# Editing a minibinder against a Cro/CI family transcriptional regulator

The target was a bacterial Cro/CI family transcriptional regulator, possibly a single domain of it.

Target sequence: MPIIVKLDVMLSMRKMKSKDLAAAVGITEQNLSLLKSGKVKGVRFDTLEAICRELGCQPGDLLGYQPK

Starting binder sequence: SSELEQHIDLIAAIAVEVRDNRERPGARPMARQFAKIVADPGLAREIRRLGRESSDPEVRAGAARYLDAREAILRWYRSQ

A model of the two together, with the target as the first chain:
Amino acid sequence: MPIIVKLDVMLSMRKMKSKDLAAAVGITEQNLSLLKSGKVKGVRFDTLEAICRELGCQPGDLLGYQPK
Amino acid sequence: SSELEQHIDLIAAIAVEVRDNRERPGARPMARQFAKIVADPGLAREIRRLGRESSDPEVRAGAARYLDAREAILRWYRSQ
């Protein structure tokens, strides 16, 4: 089973809009869109921590792996 | 290409950031949990495959960054 970044899945499960997460974390919707698409070369620890706090998860949960 | 190839830079960025911040106040429990997740051999096996086999040098570089961060995190975790 392929690896997925689960940010979109977690937003849907929490019934949270991307704009609301971006506002709560203190980043632009454009920056959050780049994170969702995986088109980033880095992420600040404070941003990662805030995302995980708002989603009620750990950073490893964002990596997503589903063994067959 | 695969979801893993598409997202390798984010995956590596997360691992690198956890590696570099594991000793910040309050971060050790999160870093210990992250260590248990990256210890799972399935993701490591797939990312090693990308590092060996991808035709895209940026994908290979992302795989290498993840694997370096993973090894540092696991070495640190074993020393706890």

All the structures and binding effects described here were computed, and none was measured.

## Helix 1 and the target's Gly38 loop

Round 1 made two binder edits, His7Leu and Leu43Val. His7, in helix 1, had rested against target Val5, Ser37 and Gly38, and Leu43, in helix 3, against target Ile3. The pair was predicted to diminish binding severely and was dropped. The variant could not be placed reliably on the target, so there were no new contacts to inspect. Losing a flat ring and shortening a hydrophobic side chain may both have loosened the fit.

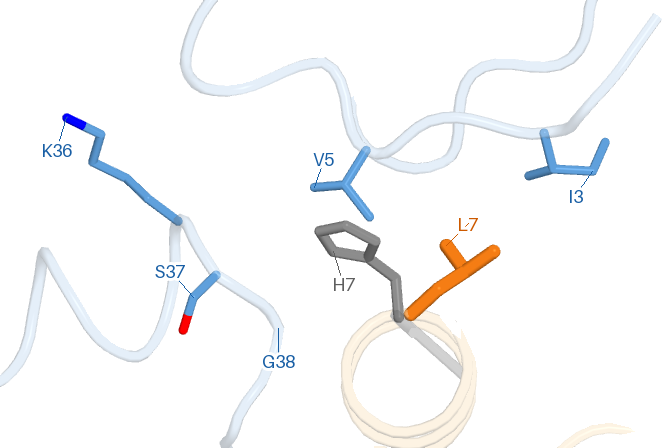
His7Leu, laid onto the earlier pose near target Val5, Ser37 and Gly38, with the old side chain gray, the new one orange and target residues blue. Here and below, any dashes link polar atoms that lie close in one sampled model; the discussion ignores those that don't recur across predictions.

Round 2 tried Gln6Leu and Ala39Leu. Gln6 had only grazed target Ser37 and Gly38, and Ala39 had no lasting contact. These edits were predicted to boost binding, and the variant became the working design. Neither leucine held on to the target, but the pose shifted. Binder Met30 gained target Glu49 and Cys52, and binder Ala31 met target Phe45, while the losses included the salt bridge from binder Glu58 to target Lys41. The benefit was probably indirect, perhaps a better seating of helix 2.

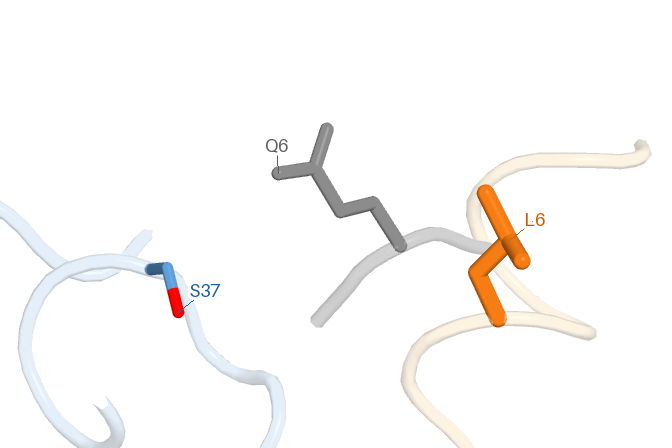
Gln6Leu beside target Ser37.

## The surface around target Phe45, Pro59 and Leu63

Round 3 changed helix 2 with Gln33Ser and Phe34Lys. Gln33 had touched target Pro59, and Phe34 had sat among target Leu48, Cys52, Pro59 and Leu63. Predicted binding diminished sharply, and neither edit was kept. No dependable complex emerged. A likely cause was the cost of pulling a charged lysine out of water onto a hydrophobic patch, although the serine's share could not be separated.

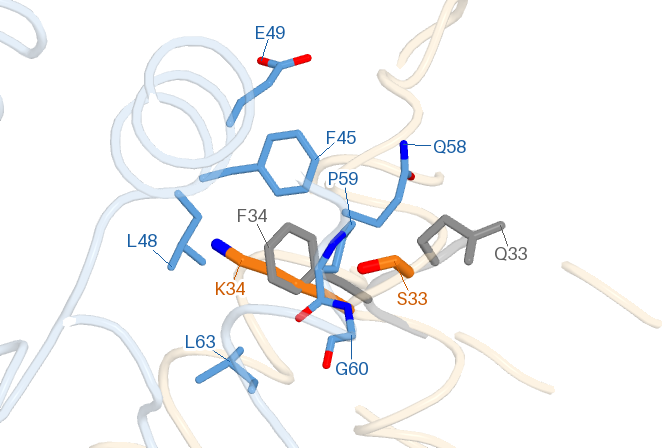
Phe34Lys and Gln33Ser, laid onto the earlier pose, with target Leu48, Pro59 and Leu63.

Round 4 combined Ile14Phe with Phe34Tyr. Ile14 had touched target Leu63, part of the patch under binder Phe34. The combination was predicted to diminish binding greatly and was discarded. Phe14 reached target Val43, Leu48 and Leu63, while Tyr34 lay against target Phe45, Leu48 and Pro59 and hydrogen bonded to the proline's backbone. However, binder Met30 lost target Cys52, binder Ile37 lost target Pro59, and binder Arg65 approached the similarly charged target Lys41. The added bulk may have disturbed more than it filled.

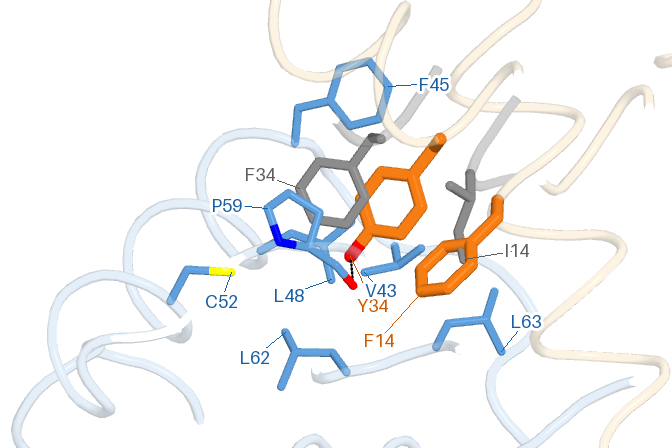
Phe34Tyr and Ile14Phe among target Val43, Phe45, Leu48, Pro59 and Leu63.

Round 5 introduced Glu17Asn and Leu43Phe. Glu17 had run along target Val43, Arg44 and Phe45, hydrogen bonding to the Phe45 backbone, and binder Leu43 had touched target Ile3 and Tyr65. Modelled binding diminished steeply, so the working design stood. The variant had no trustworthy placement. Asparagine is shorter than glutamate and uncharged, so it may have missed the backbone bond, but the larger residue at binder position 43 could also have interfered.

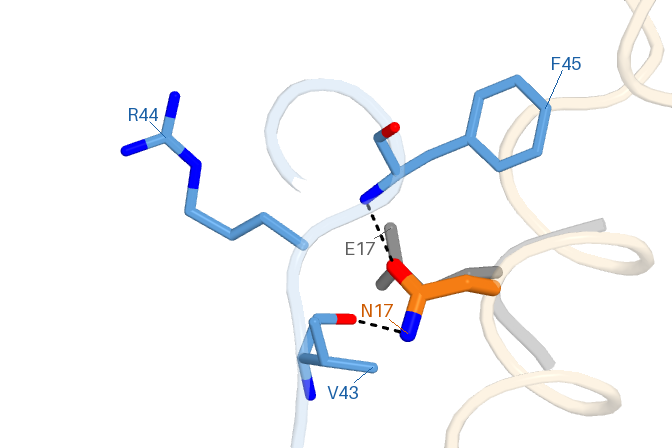
Glu17Asn with target Val43, Arg44 and Phe45.

Round 6 trimmed helix 1 with Ile11Val and Ile14Thr. These isoleucines had contacted target Ile3 and Leu63, respectively. Predicted binding was essentially unchanged, and the edits were not carried forward. Val11 made no steady contact, while Thr14 still reached target Leu63. Binder Glu17 gained a salt bridge to target Arg44 and binder Leu10 a backbone hydrogen bond to target Gly38, but binder Arg24 lost its bridge to target Asp46. The gains and losses may have cancelled.

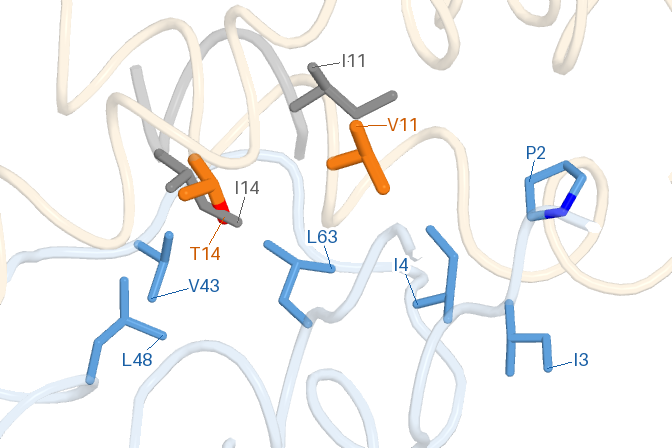
Ile14Thr and Ile11Val near target Ile3, Val43, Leu48 and Leu63.

Round 7 paired Asp9Ser with Ile14Val. Asp9 had formed a salt bridge with target Lys41, and Ile14 had leaned on target Leu63. Binding was predicted to stay about level, and the working design was retained. Ser9 merely brushed target Val40, Val14 touched target Leu48 and Leu63, and binder His7 and Leu10 picked up target Val5. Exposed salt bridges often contribute little, so the extra packing may have been enough to compensate.

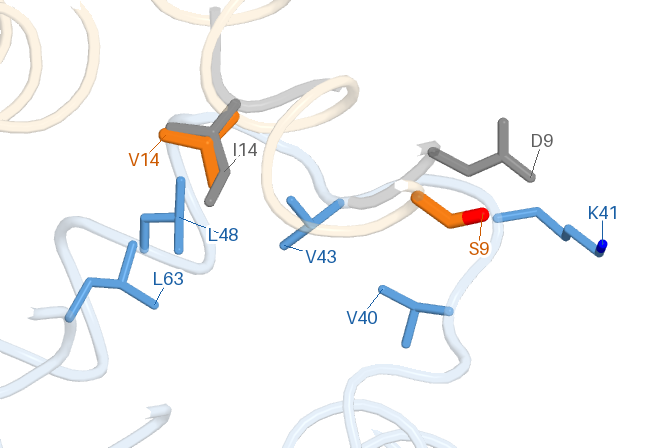
Ile14Val and Asp9Ser with target Val40, Lys41, Leu48 and Leu63.

## Target Gly42 and the N-terminal segment

Round 8 tested Ala13Phe and Gln33Ile. Ala13 had faced target Gly42, and Gln33 had lain against target Pro59. Together they were predicted to diminish binding heavily, and the variant was set aside. It yielded no reliable bound arrangement. Alanine opposite glycine lets two backbones come close, so a phenyl ring may have been hard to fit there, though this round did not isolate it.

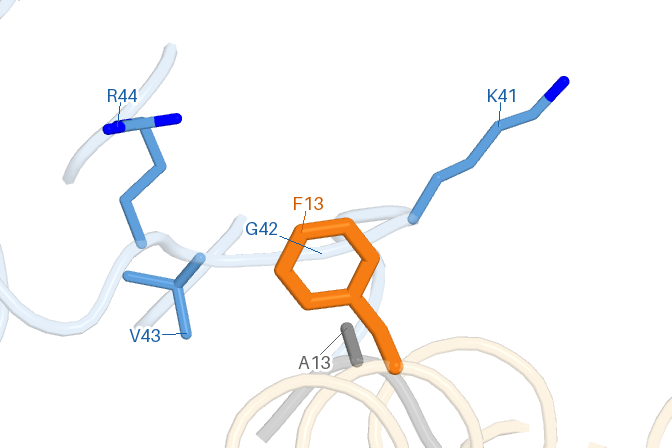
Ala13Phe opposite target Lys41, Gly42, Val43 and Arg44.

Round 9 brought in Glu3Trp and Glu46Asp. Binder Glu3 had touched target Met1 and Pro2, and binder Glu46 had skimmed target Tyr65. Computed binding hardly moved, and neither edit was adopted. Trp3 lay on target Pro2, while the binder's new Asp46 packed against target Tyr65 and hydrogen bonded to it. Binder His7, Leu10 and Ile14 also gained contacts. These additions did not explain the flat result.

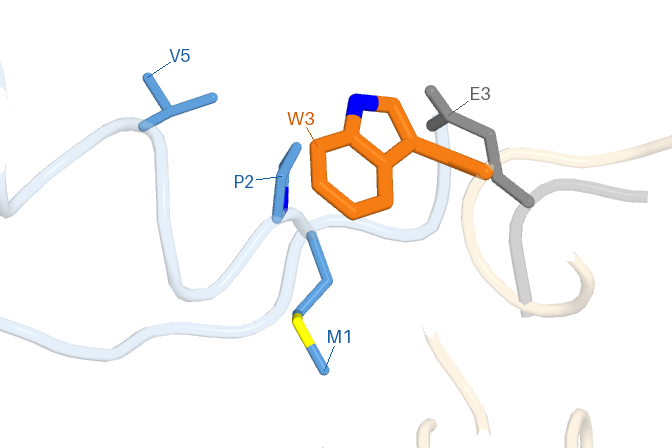
Glu3Trp near target Met1, Pro2 and Val5.

## Helix 2 and the target helix carrying Glu49

Round 10 made Ile14Leu and Met30Phe. Ile14 had contacted target Leu63, and Met30 had stretched across target Phe45, Glu49, Cys52 and Pro59. The pair was predicted to diminish binding and was not kept. Both new residues preserved the old contacts, with Leu14 adding target Val43 and Phe30 adding target Leu48, so the contacts alone gave no explanation. A rigid ring or a differently branched side chain may have fitted with some strain.

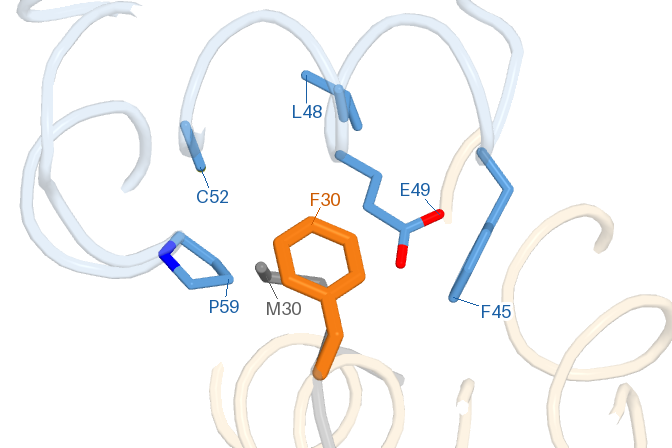
Met30Phe among target Phe45, Leu48, Glu49, Cys52 and Pro59.

Round 11 tried Met30Arg and Phe34Met. Between them, the old residues had covered target Phe45, Leu48, Glu49, Cys52, Pro59 and Leu63. Predicted binding diminished by a wide margin, and both edits were dropped. Arg30 formed salt bridges with target Asp46 and Glu49, and Met34 touched target Phe45 and Pro59, but neither reached target Leu48, Cys52 or Leu63. Binder Arg65 also came near target Lys41. The new charge pairs apparently could not repay the lost hydrophobic cover.

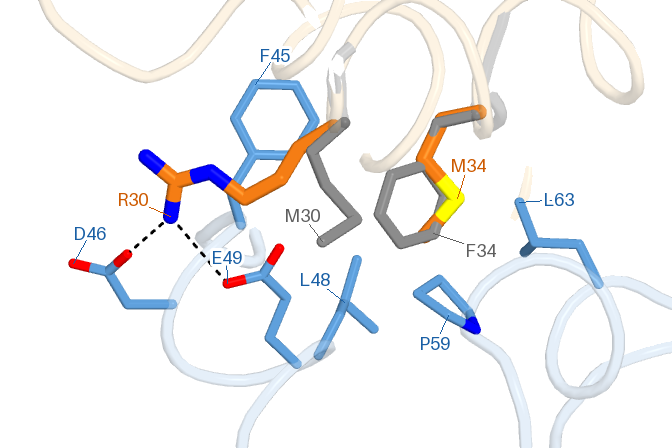
Met30Arg and Phe34Met, with the old binder laid onto the new pose, near target Phe45, Asp46, Glu49 and Pro59.

## The target stretch from Ser37 to Phe45

Round 12 combined Leu6Gln, which restored the starting residue, with His7Tyr. Leu6 had made no steady contact, while His7 had lain on target Gly38 and hydrogen bonded to its backbone. The edits were predicted to boost binding, and both entered the working design. Gln6 hydrogen bonded to the backbone of target Ser37, and Tyr7 spread over target Val5, Ser37 and Gly38. Binder Glu58 regained its bridge to target Lys41, although binder Phe34 lost target Leu63. An amide beside a broad ring plausibly suited this stretch, since glycine leaves the backbone open to both packing and hydrogen bonding.

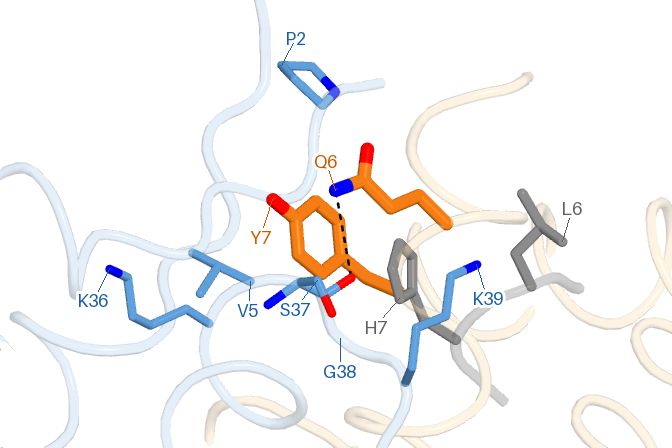
His7Tyr and Leu6Gln beside target Val5, Ser37, Gly38 and Lys39.

Round 13 replaced two acids through Asp9Tyr and Glu17Phe. Asp9 had paired with target Lys41, and Glu17 had followed target Val43 and Arg44 to its hydrogen bond with the Phe45 backbone. This was predicted to diminish binding drastically, and the working design stayed. No credible pose was found. Phenylalanine's side chain cannot make that hydrogen bond, and the resemblance to round 5 cast suspicion on the loss of Glu17.

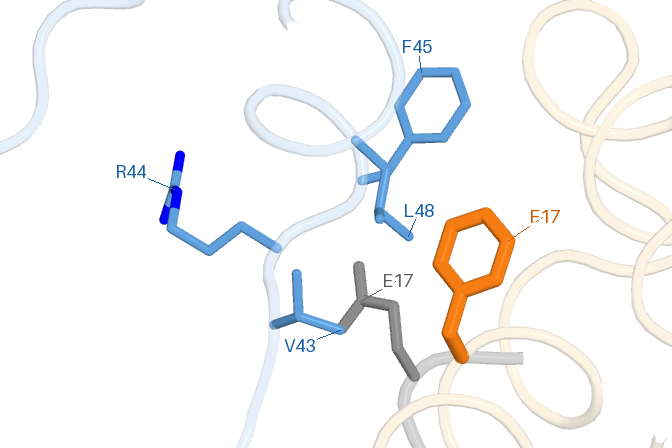
Glu17Phe near target Val43, Arg44, Phe45 and Leu48.

Round 14 used Gln6Asp and Met30Ile. Gln6 had bonded to the target Ser37 backbone, and Met30 had touched target Phe45, Glu49 and Pro59. Predicted binding remained much the same, and the edits were left out. Asp6 only grazed target Ser37, Gly38 and Lys39, while Ile30 kept target Phe45 and Glu49. This suggested that the Gln6 hydrogen bond was dispensable and that another aliphatic residue could stand in for Met30.

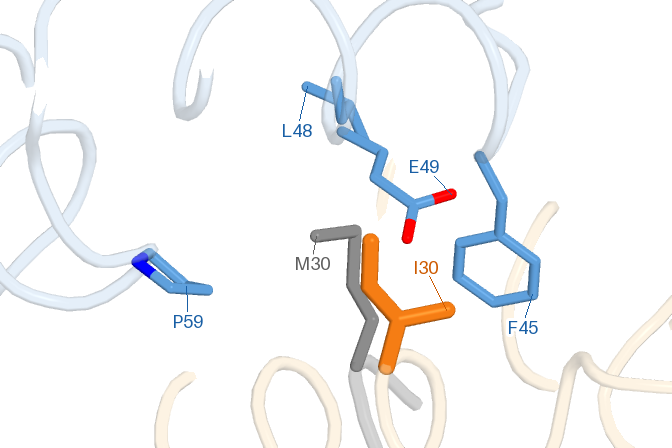
Met30Ile with target Phe45, Leu48, Glu49 and Pro59.

Round 15 put Asp9Tyr together with Leu43Met. Asp9 had bridged to target Lys41, and binder Leu43 had rested on target Tyr65. No appreciable change in binding was predicted, and neither edit was retained. Met43 kept target Tyr65, Tyr9 lightly brushed target Gly38 and Val40, and target Lys41 lost its bridges to binder positions 9 and 58. Tyr9 being tolerated here pointed further toward Glu17Phe as the trouble in round 13.

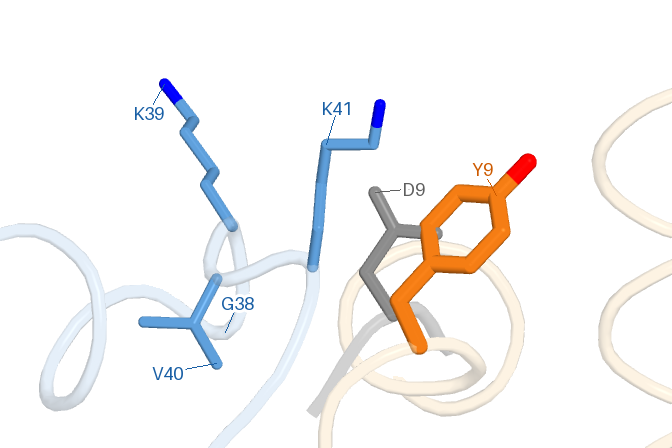
Asp9Tyr beside target Gly38, Lys39, Val40 and Lys41.

Round 16 tested Tyr7Leu and Ala13Trp. Tyr7 had covered target Val5, Ser37 and Gly38, and Ala13 had sat against target Gly42. Modelled binding diminished, and the variant was discarded. Leu7 held only target Val5, while Trp13 lay on target Lys41 and Gly42. Binder Gln6 lost its hydrogen bond and binder Asp9 its salt bridge. A large residue could evidently be placed at position 13, but its bulk, the missing ring at position 7 or both may have loosened the hold on this loop.

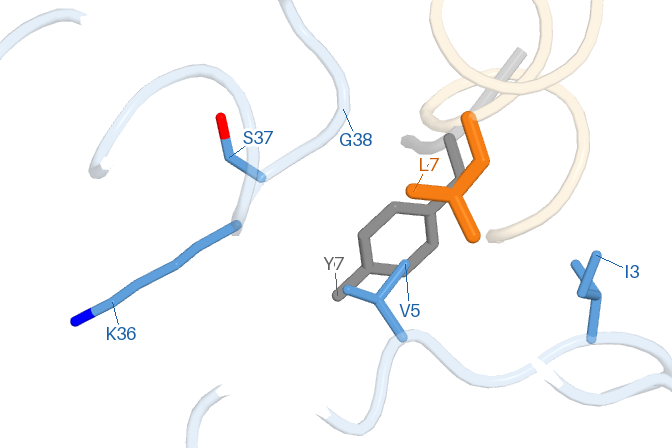
Tyr7Leu near target Ile3, Val5, Ser37 and Gly38.

## Target Leu63 and its neighbours

Round 17 edited helix 2 with Gln33Ile and Ile37Leu. Gln33 had contacted target Pro59, and Ile37 target Leu63. The pair was predicted to boost binding and joined the working design. Ile33 stayed on target Pro59, and Leu37 reached target Tyr65 as well as Leu63. Binder Arg28 gained target Phe45 and a salt bridge to target Asp46, and binder Gln6 gained a backbone hydrogen bond with target Lys39, while binder Phe34 lost target Leu48. A better nonpolar fit was a plausible reason, though neither edit could be credited alone. The result also made Ala13Phe the likelier problem in round 8.

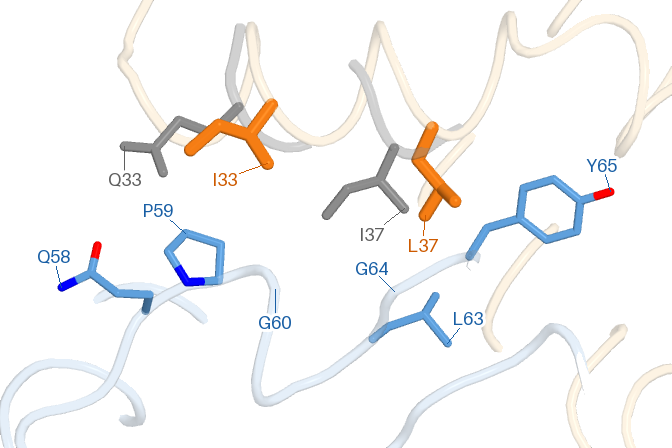
Ile37Leu and Gln33Ile with target Pro59, Gly60, Leu63 and Tyr65.

Round 18 made Tyr7Phe and Asn21Tyr. Tyr7 had by then spanned target Ile3, Val5, Ser37 and Gly38, and Asn21 had touched target Phe45. These edits were predicted to diminish binding greatly and were rejected. Tyr21 still met target Phe45, but Phe7 lost the tyrosine's contacts and just skimmed target Leu63. Binder Gln6 lost its bond with target Lys39, and binder Asp9 no longer packed against target Lys39 or Lys41. The hydroxyl may have helped keep the ring beside the loop, or the larger Tyr21 may have displaced the helix.

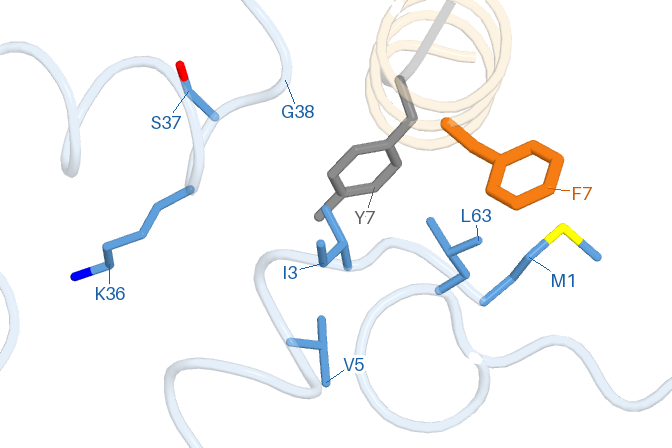
Tyr7Phe with target Ile3, Val5, Ser37, Gly38 and Leu63.

## The whole interface

The best design was the working design from round 17. It differed from the start by His7Tyr, Gln33Ile, Ile37Leu and Ala39Leu, which together were predicted to boost binding greatly, and its interface was modelled with confidence.

Final binder sequence: SSELEQYIDLIAAIAVEVRDNRERPGARPMARIFAKLVLDPGLAREIRRLGRESSDPEVRAGAARYLDAREAILRWYRSQ

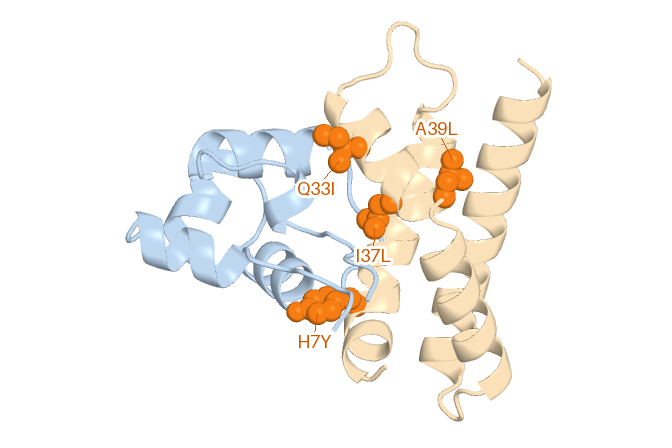
The final complex, with the target pale blue, the binder pale orange and the side chains that differ from the start as orange spheres.

On binder helix 1, the predictions favored side chains that fitted the target's backbone: Tyr7 over target Val5, Ser37 and Gly38, Leu10 against target Gly38 and Val40, a small Ala13 opposite target Gly42, and Glu17 hydrogen bonding to the target Phe45 backbone. On helix 2, they favored nonpolar cover for target Phe45, Leu48, Pro59, Leu63 and Tyr65, supplied by methionine or isoleucine at position 30, along with Ile33, Phe34 and Leu37. Binder positions 6 and 9 were more forgiving, position 14 accepted valine or threonine, and position 43 accepted methionine.

The predictions disfavored variants that replaced binder Glu17 or Phe34, put aromatic bulk at 13, 14 or 30, or placed leucine or phenylalanine at 7. Because the edits came in pairs, each of these preferences remained an inference. Overall, the modelled interface tolerated losing the salt bridges to target Lys41, and it favored keeping the hydrophobic patch covered over trading that cover for new charge pairs.